The site on this DUF1287 domain-containing protein, from an unclassified Mesorhizobium, poses a problem of mixed chemistry. Much of it is loop, with acidic and basic side chains lying close to exposed hydrophobic ones, so an antibody Fv has to pay for the charges it buries while covering the nonpolar surface. Every structure here, and every gain, loss or tie, is a computational estimate rather than a measurement.

Target: MRTSTTAGCPISPCSSNGGGASLAVSDDPADYQPGDLVTQMLPGNLTHIAIVSTNRSTEAPERPLVIHNIGRGAREEDTLFVFRRTGHFRFAPA

Starting Fv: VH: EVQLQQSGPELVKPGASVKMSCKASGYTFTKVAINWVKQSHGKSLEWIGRIIPKNDKTFYNQKFKGKATLTVDKSSRTAHMELRSLTSADSALYFCVRIDYLTGYSTVYWGQGTTVTVSS VL: DILLTQSPAILSVSPGERVSFSCRASQSIDLKLHWYQQRTNGSPRLVIKYASILESGIPSRFSGSGSGTDFTLSINSVESEDIADYYCQQPDDGPRTFGGGTKLEIK

This is the structural model for those sequences.
Amino acid sequence: MRTSTTAGCPISPCSSNGGGASLAVSDDPADYQPGDLVTQMLPGNLTHIAIVSTNRSTEAPERPLVIHNIGRGAREEDTLFVFRRTGHFRFAPA
Amino acid sequence: EVQLQQSGPELVKPGASVKMSCKASGYTFTKVAINWVKQSHGKSLEWIGRIIPKNDKTFYNQKFKGKATLTVDKSSRTAHMELRSLTSADSALYFCVRIDYLTGYSTVYWGQGTTVTVSS
Amino acid sequence: DILLTQSPAILSVSPGERVSFSCRASQSIDLKLHWYQQRTNGSPRLVIKYASILESGIPSRFSGSGSGTDFTLSINSVESEDIADYYCQQPDDGPRTFGGGTKLEIK
């Protein structure tokens, strides 16, 4: 019945004593800060991780870009709001 | 409802310039860029460039640098494109486009197009 | 420039048939391929974004597939309102490019 389990935390807050937080999956671009971790569902039900960039969309400048790898190495892309977001995490410095 | 209303058709002479408009409504004008696209012979589509209304930053297809100039008037929520040194190759249908690829709702809106006809 | 090649130039089918449109990129564009429909005298409208995501308001008979260099738009049961030109488009700014289009006709 419960199907929300992801296989392990790929960027685990476990290496940071009390540093990680799960945040709301918001539709507001302002709720995402550089260094945040976002999980998304790609086509084909593939779970995927992206990191919020310091750089911004040239289509909608309030929206940050993300750094992720969807097949051809790491890319910085305007896809934060393209794929369905499933999680949002922020890590405090250790 | 997002709408992009473009100015009417233009009949112009070779060597002249033309300035067309794209009035935006139904969203916060400064939050999303306006793109411009040329359609030749009702089929061939080419991206001209875009402008970010918040800071007037422009991005051009190199092919159209020197031909097209993109501006905005934030107070009237209107984007403009000027084409200069017109030739018959510039005769086309020109669209303004608001592009924002968000999941879950319709996010790309095109104006109705402005026809430019360059004739002697 | 990333060249997008669409084939065939014209598809002619009967109502209710399945139809597929092909778009091939000159280099890998991962999932960054969009499909537009343009009816006669109309403006283009987005149908599929990022290869396979259906745009809101587009009938579920439309679907998209592919990645890398080979992409397909499909209509599983063609209706008369689907008569249009179909374009693929890739969004990289160096520059953004469109395919040459495929015209869908109903016999």

HC and LC mark the antibody's heavy and light chains, each numbered sequentially, and residues without a chain label belong to the target. Each mutant is built on and compared with the incumbent, the best design so far.

## Mutant 1: LC 53

LC I53M is predicted to be tolerated, with no advantage over the starting design, which remains the incumbent. In CDR-L2, isoleucine rests against F83, and the longer methionine also reaches P43 and V82. The broader contact brings no evident return.

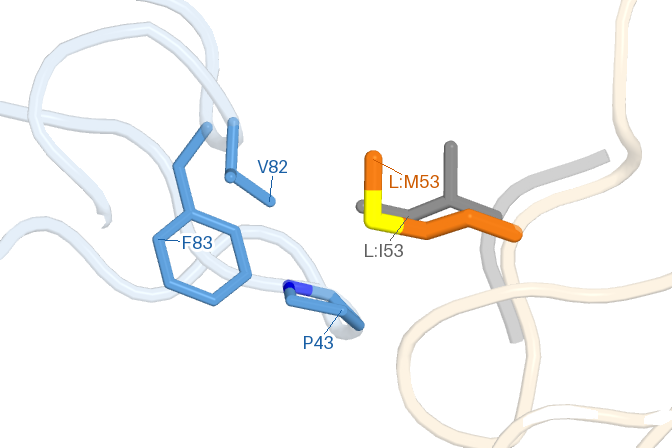
LC I53M beside P43, V82 and F83, with the old side chain gray, the new one orange and target residues blue. These views use one predicted model apiece and draw its polar contacts as dashes; a bond that most other predictions lack is treated as absent in the text.

## Mutant 2: HC 102

HC L102K scores level with the incumbent and is not kept. The CDR-H3 leucine lies against F81, whereas lysine only grazes F81 and R63. Meanwhile LC L31 picks up F83, which may offset the loss.

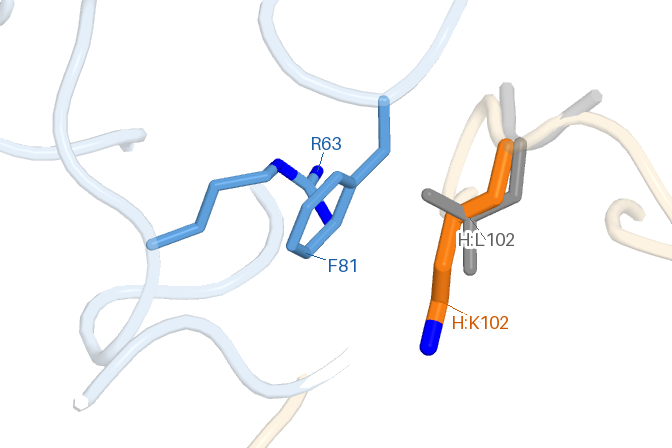
HC L102K with R63 and F81.

## Mutant 3: HC 103

For HC T103F the predicted effect is neutral, so threonine stays. Its CDR-H3 hydroxyl hydrogen-bonds to the backbone of F81 and V82. Phenylalanine keeps only the main-chain bond to F81 but lies across V82, F83 and R84, apparently an even trade of polar for nonpolar contact.

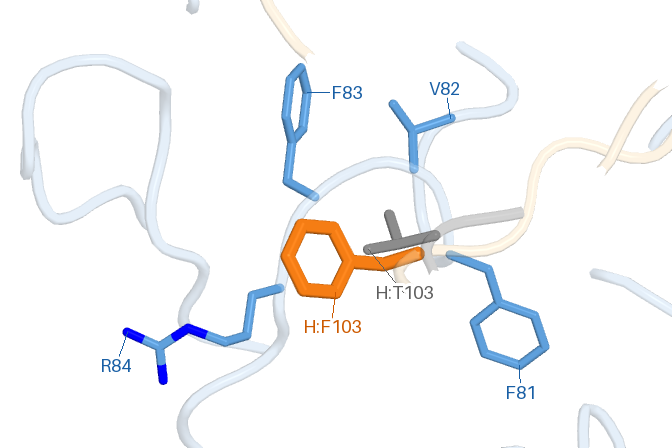
HC T103F with F81, V82, F83 and R84.

## Mutant 4: HC 99

HC I99F is predicted to make little difference, and the incumbent stands. Isoleucine in CDR-H3 sits against E59, which the ring hardly reaches. That nonpolar contact seems to contribute little.

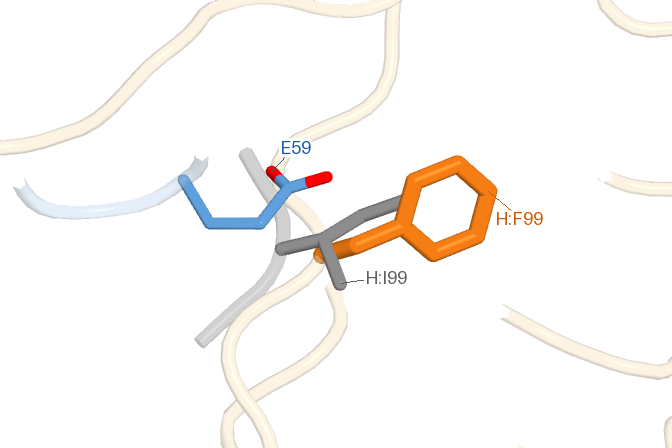
HC I99F with E59.

## Mutant 5: HC 50

HC R50N is predicted to destabilize the complex and is dropped. The CDR-H2 arginine lies along T58 and E59, hydrogen-bonding to the first and forming a salt bridge with the second. Asparagine hydrogen-bonds to E59 and the T58 backbone, and LC R96 gains a bond to T58. Neutral hydrogen bonds are probably a poor substitute for a long cation beside this carboxylate.

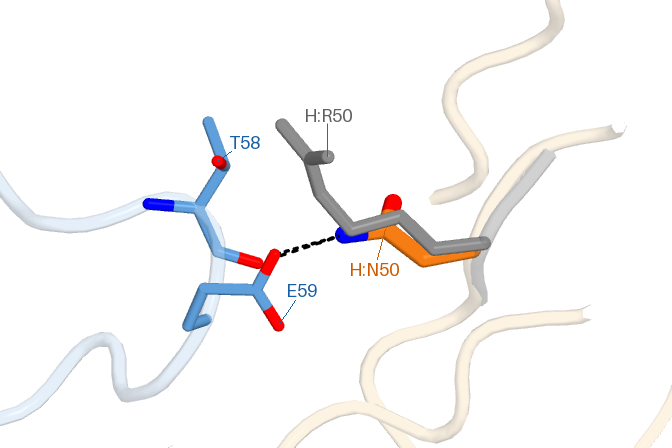
HC R50N with T58 and E59.

## Mutant 6: HC 102, LC 32 and 53

HC L102R with LC K32N/I53M scores above the starting design and becomes the incumbent. HC R102 has only marginal contact with F81 in this model, while LC M53 covers V82 as well as F83. In CDR-L1, the lysine's salt bridge to E77 gives way to an asparagine hydrogen bond. The methionine was neutral alone, which points toward the other replacements or the combination, but the contacts do not settle it.

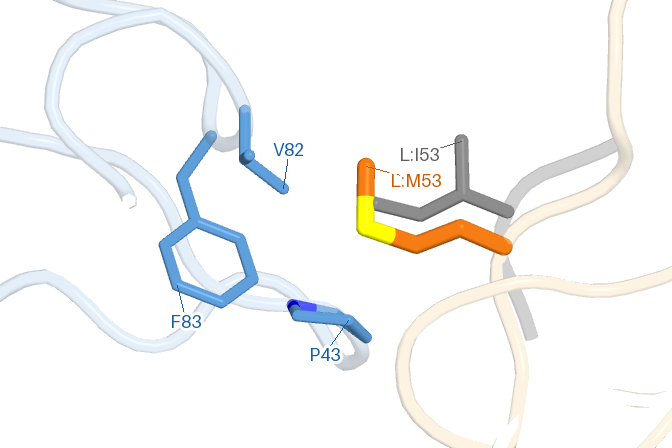
LC I53M with P43, V82 and F83.

## Mutant 7: HC 52

The predicted effect of HC I52M is negative, so isoleucine stays. Both side chains meet T58 and P61 from CDR-H2, but HC R50 no longer lies against E59 in the mutant. The stiffer, branched isoleucine may help hold this loop against its other partners.

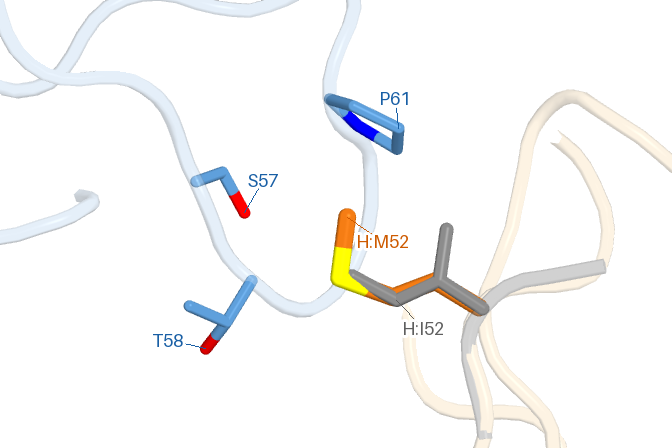
HC I52M with S57, T58 and P61.

## Mutant 8: HC 32

HC V32Y is predicted to stabilize the complex and is carried forward. Valine in CDR-H1 scarcely reaches E59, whereas tyrosine settles against A60. The ring plausibly fills unused space beside a loop the heavy chain already holds.

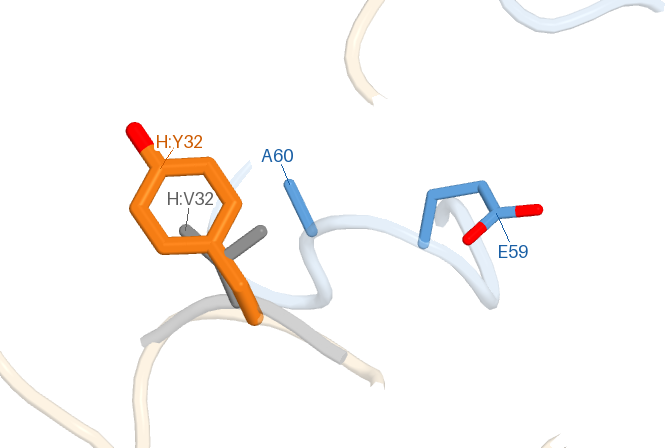
HC V32Y with E59 and A60.

## Mutant 9: HC 52, LC 28 and 50

HC I52T with LC S28G/Y50F scores below the incumbent and is discarded. Threonine largely withdraws from T58 and P61, and glycine gives up most of the serine's contact with R72. LC F50 retains T79 and V82 but loses F83. HC R50 also loses its T58 hydrogen bond and its hold on E59, salt bridge included. This echoes the earlier disturbance on changing HC I52, though no replacement can be blamed alone.

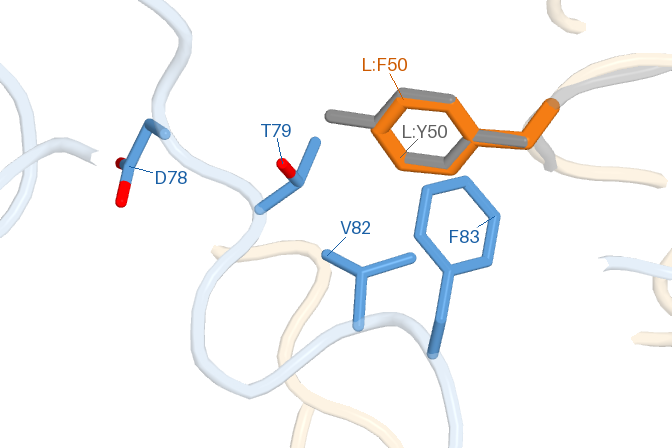
LC Y50F with D78, T79, V82 and F83.

## Mutant 10: HC 100 and 102, LC 50

HC D100S/R102M with LC Y50K is predicted to be severely damaging, and the incumbent remains. Serine reduces the CDR-H3 salt bridge with R63 to a hydrogen bond. Methionine keeps the F81 contact that HC R102 makes in the incumbent, but cannot supply its hydrogen bond to the D27 backbone. LC K50 loses T79 and brings a charge to V82 and F83. All three could contribute.

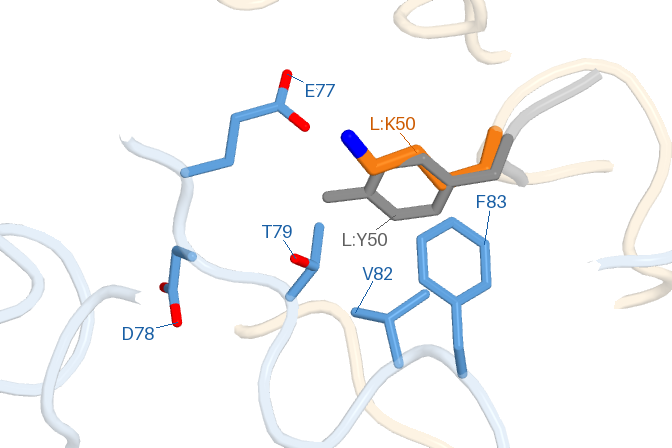
LC Y50K with E77, D78, T79, V82 and F83.

## Mutant 11: LC 50

LC Y50S is predicted to destabilize the complex and is set aside. The CDR-L2 tyrosine spans T79, V82 and F83, while serine reaches only F83. HC T103 gains hydrogen bonds to the target backbone, but the salt bridges from HC K31 to E62 and LC D30 to R75 disappear, as does HC I99's contact with E59. The tyrosine may therefore help seat the whole Fv.

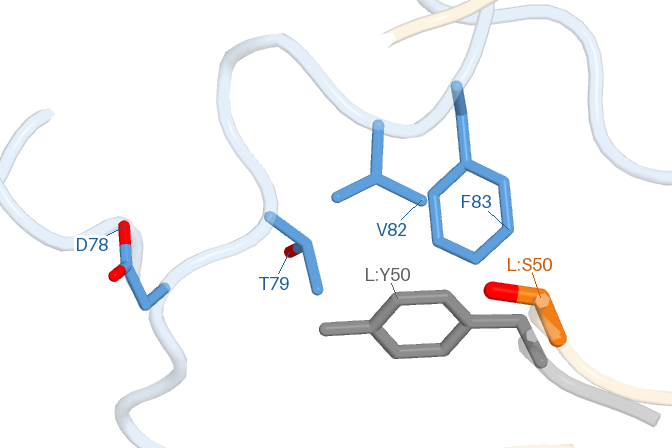
LC Y50S with D78, T79, V82 and F83.

## Mutant 12: LC 28, 52 and 53

LC S28D/S52W/M53K scores far below the incumbent and goes no further. Aspartate adds a salt bridge to R72, and tryptophan leans on P43, which serine hardly met. Lysine, however, abandons the methionine's contacts with P43, V82 and F83. Putting a charge at that hydrophobic patch is the obvious suspect, though the replacement is not tested alone.

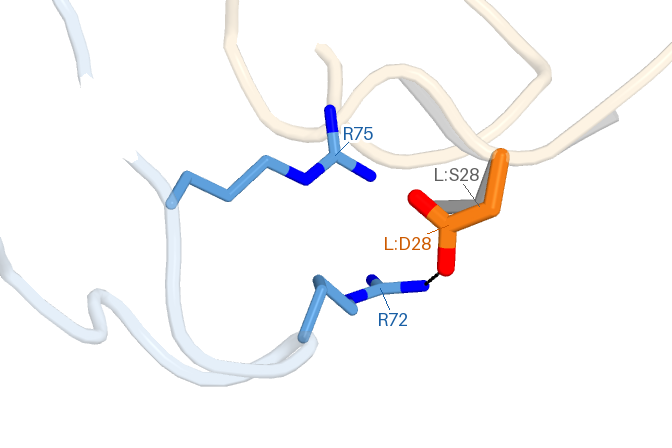
LC S28D with R72 and R75.

## Mutant 13: LC 30

LC D30W is predicted to be advantageous, making this the new incumbent. The CDR-L1 aspartate touches R72 and pairs with R75, but sits near the like charge of E77. Tryptophan instead lies against L42, H48, H68, I70 and F83, while LC D92 in CDR-L3 takes over the R75 salt bridge. The gain likely comes from burying a broad surface and removing a repulsion while R75 keeps a partner.

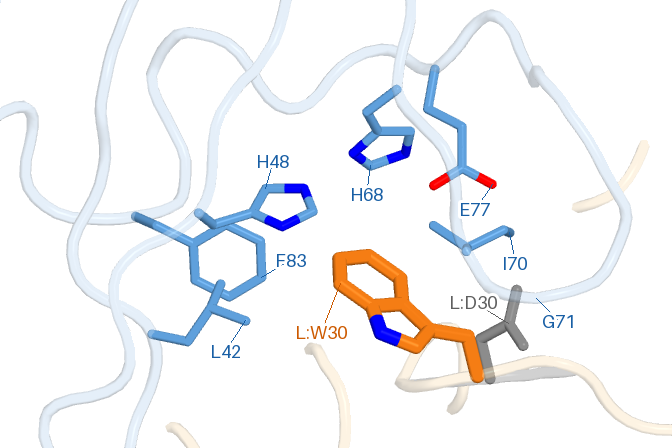
LC D30W with L42, H48, H68, I70, E77 and F83.

## Mutant 14: LC 52

LC S52Q is predicted to be tolerated without benefit, so serine stays. Glutamine extends from CDR-L2 to P43, which serine only brushes. As with the first mutant, reaching this proline seems to earn little.

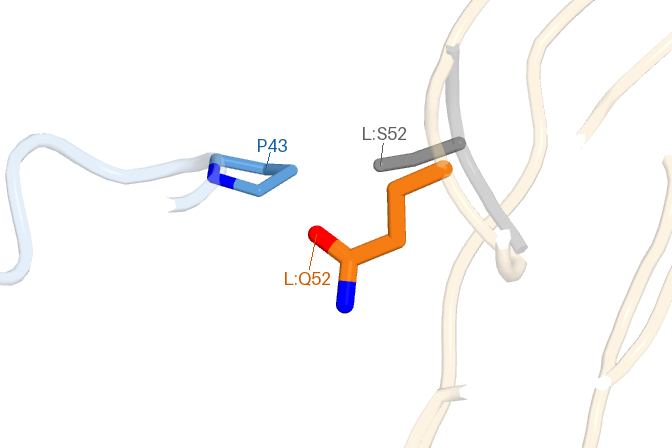
LC S52Q with P43.

## Mutant 15: HC 32 and 102, LC 96

For HC Y32V/R102L with LC R96N, the predicted effect is negative, and the incumbent holds. The heavy-chain reversions give up the A60 contact and the D27 backbone bond, although leucine still meets F81. Asparagine in CDR-L3 loses the arginine's salt bridge to E59, and LC W30 slips off H48. Undoing the favorable tyrosine probably accounts for some of the decline.

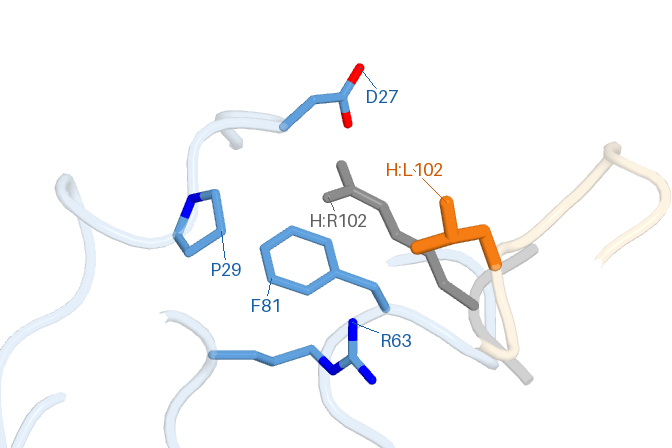
HC R102L with D27, P29, R63 and F81.

## Mutant 16: HC 101 and 103, LC 92

HC Y101H/T103V with LC D92I is predicted to be damaging and is not adopted. HC 101 stays peripheral with either ring. Valine keeps the main-chain bond to F81 and touches V82, but lacks the hydroxyl that bonds to the V82 backbone. Isoleucine forfeits the R75 salt bridge, and HC R102 loses its bond to D27. Since HC T103F was tolerated, the hydroxyl alone seems an unlikely explanation.

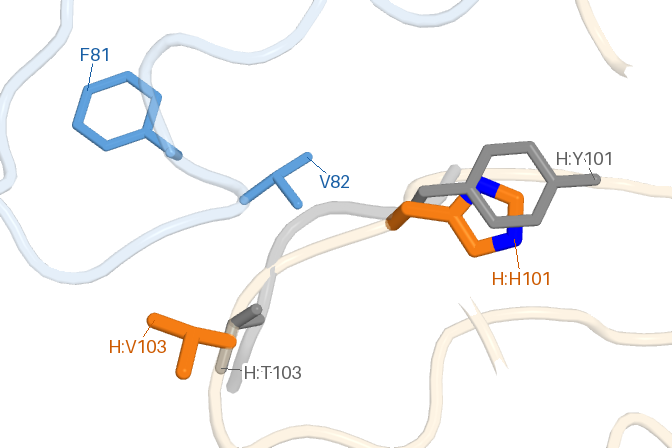
HC Y101H/T103V with F81 and V82.

## Mutant 17: HC 59, LC 50 and 92

HC F59L with LC Y50W/D92E scores below the incumbent and is dropped. The CDR-H2 leucine loses T58, tryptophan keeps V82 and F83 but not T79, and glutamate fails to hold R75 despite its charge. HC I52 gains E59 and HC R102 gains D78, but CDR-H1 loses contacts with E59, A60 and E62. Together these conservative replacements appear to shift the fit.

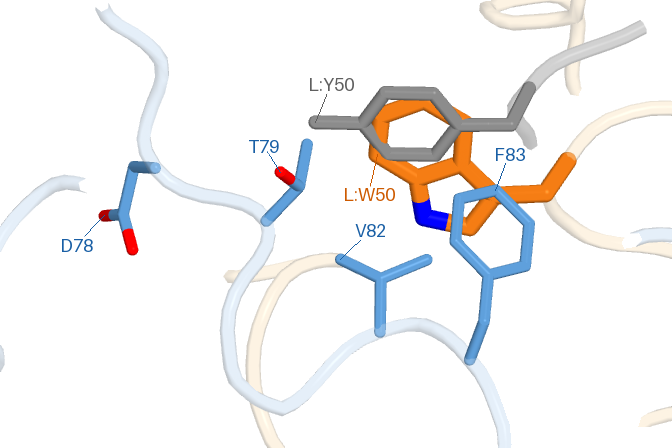
LC Y50W with D78, T79, V82 and F83.

## What the target asks for

The best design carries HC V32Y/L102R and LC D30W/K32N/I53M. It scores far above the start, and its interface is modelled with confidence.

Final Fv: VH: EVQLQQSGPELVKPGASVKMSCKASGYTFTKYAINWVKQSHGKSLEWIGRIIPKNDKTFYNQKFKGKATLTVDKSSRTAHMELRSLTSADSALYFCVRIDYRTGYSTVYWGQGTTVTVSS VL: DILLTQSPAILSVSPGERVSFSCRASQSIWLNLHWYQQRTNGSPRLVIKYASMLESGIPSRFSGSGSGTDFTLSINSVESEDIADYYCQQPDDGPRTFGGGTKLEIK

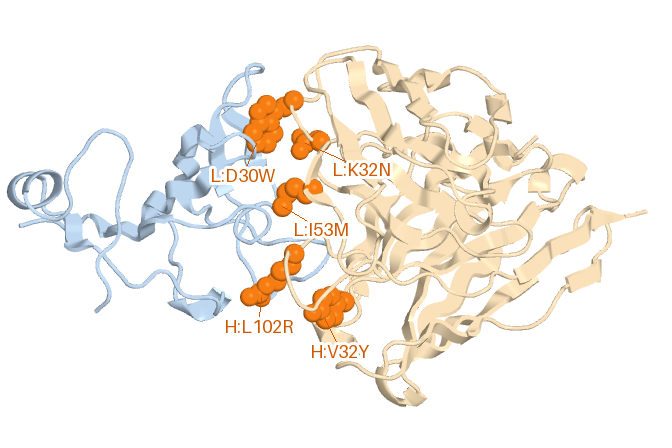
The whole final complex, with the target pale blue, the binder pale orange and side chains that differ from the start as orange spheres.

The predictions favor surrounding E59 with cations and hydrogen-bond donors: HC R50, HC N35, the HC A33 backbone and LC R96. Along the same loop, they favor branched HC I52 against T58 and P61, and an aromatic ring at HC 32 against A60. On the light chain they favor tryptophan at LC 30 for the surface around L42, H48, H68 and I70, tyrosine at LC 50 across T79, V82 and F83, and a nonpolar side chain at LC 53.

Less directly supported are the salt bridges from HC D100 to R63, HC K31 to E62 and LC D92 to R75, and the hydrogen bonds from HC R102 to D27 and LC N32 to E77. HC 103 bonds to F81 through its backbone and allows some latitude, as do HC 99 and LC 52.

The predictions argue against removing the HC 50 arginine, changing HC I52 or shrinking LC Y50. More tentatively, they disfavor lysine beside V82 and F83, and an acid near E77. Extra contact alone, particularly with P43, does not reliably improve predicted binding.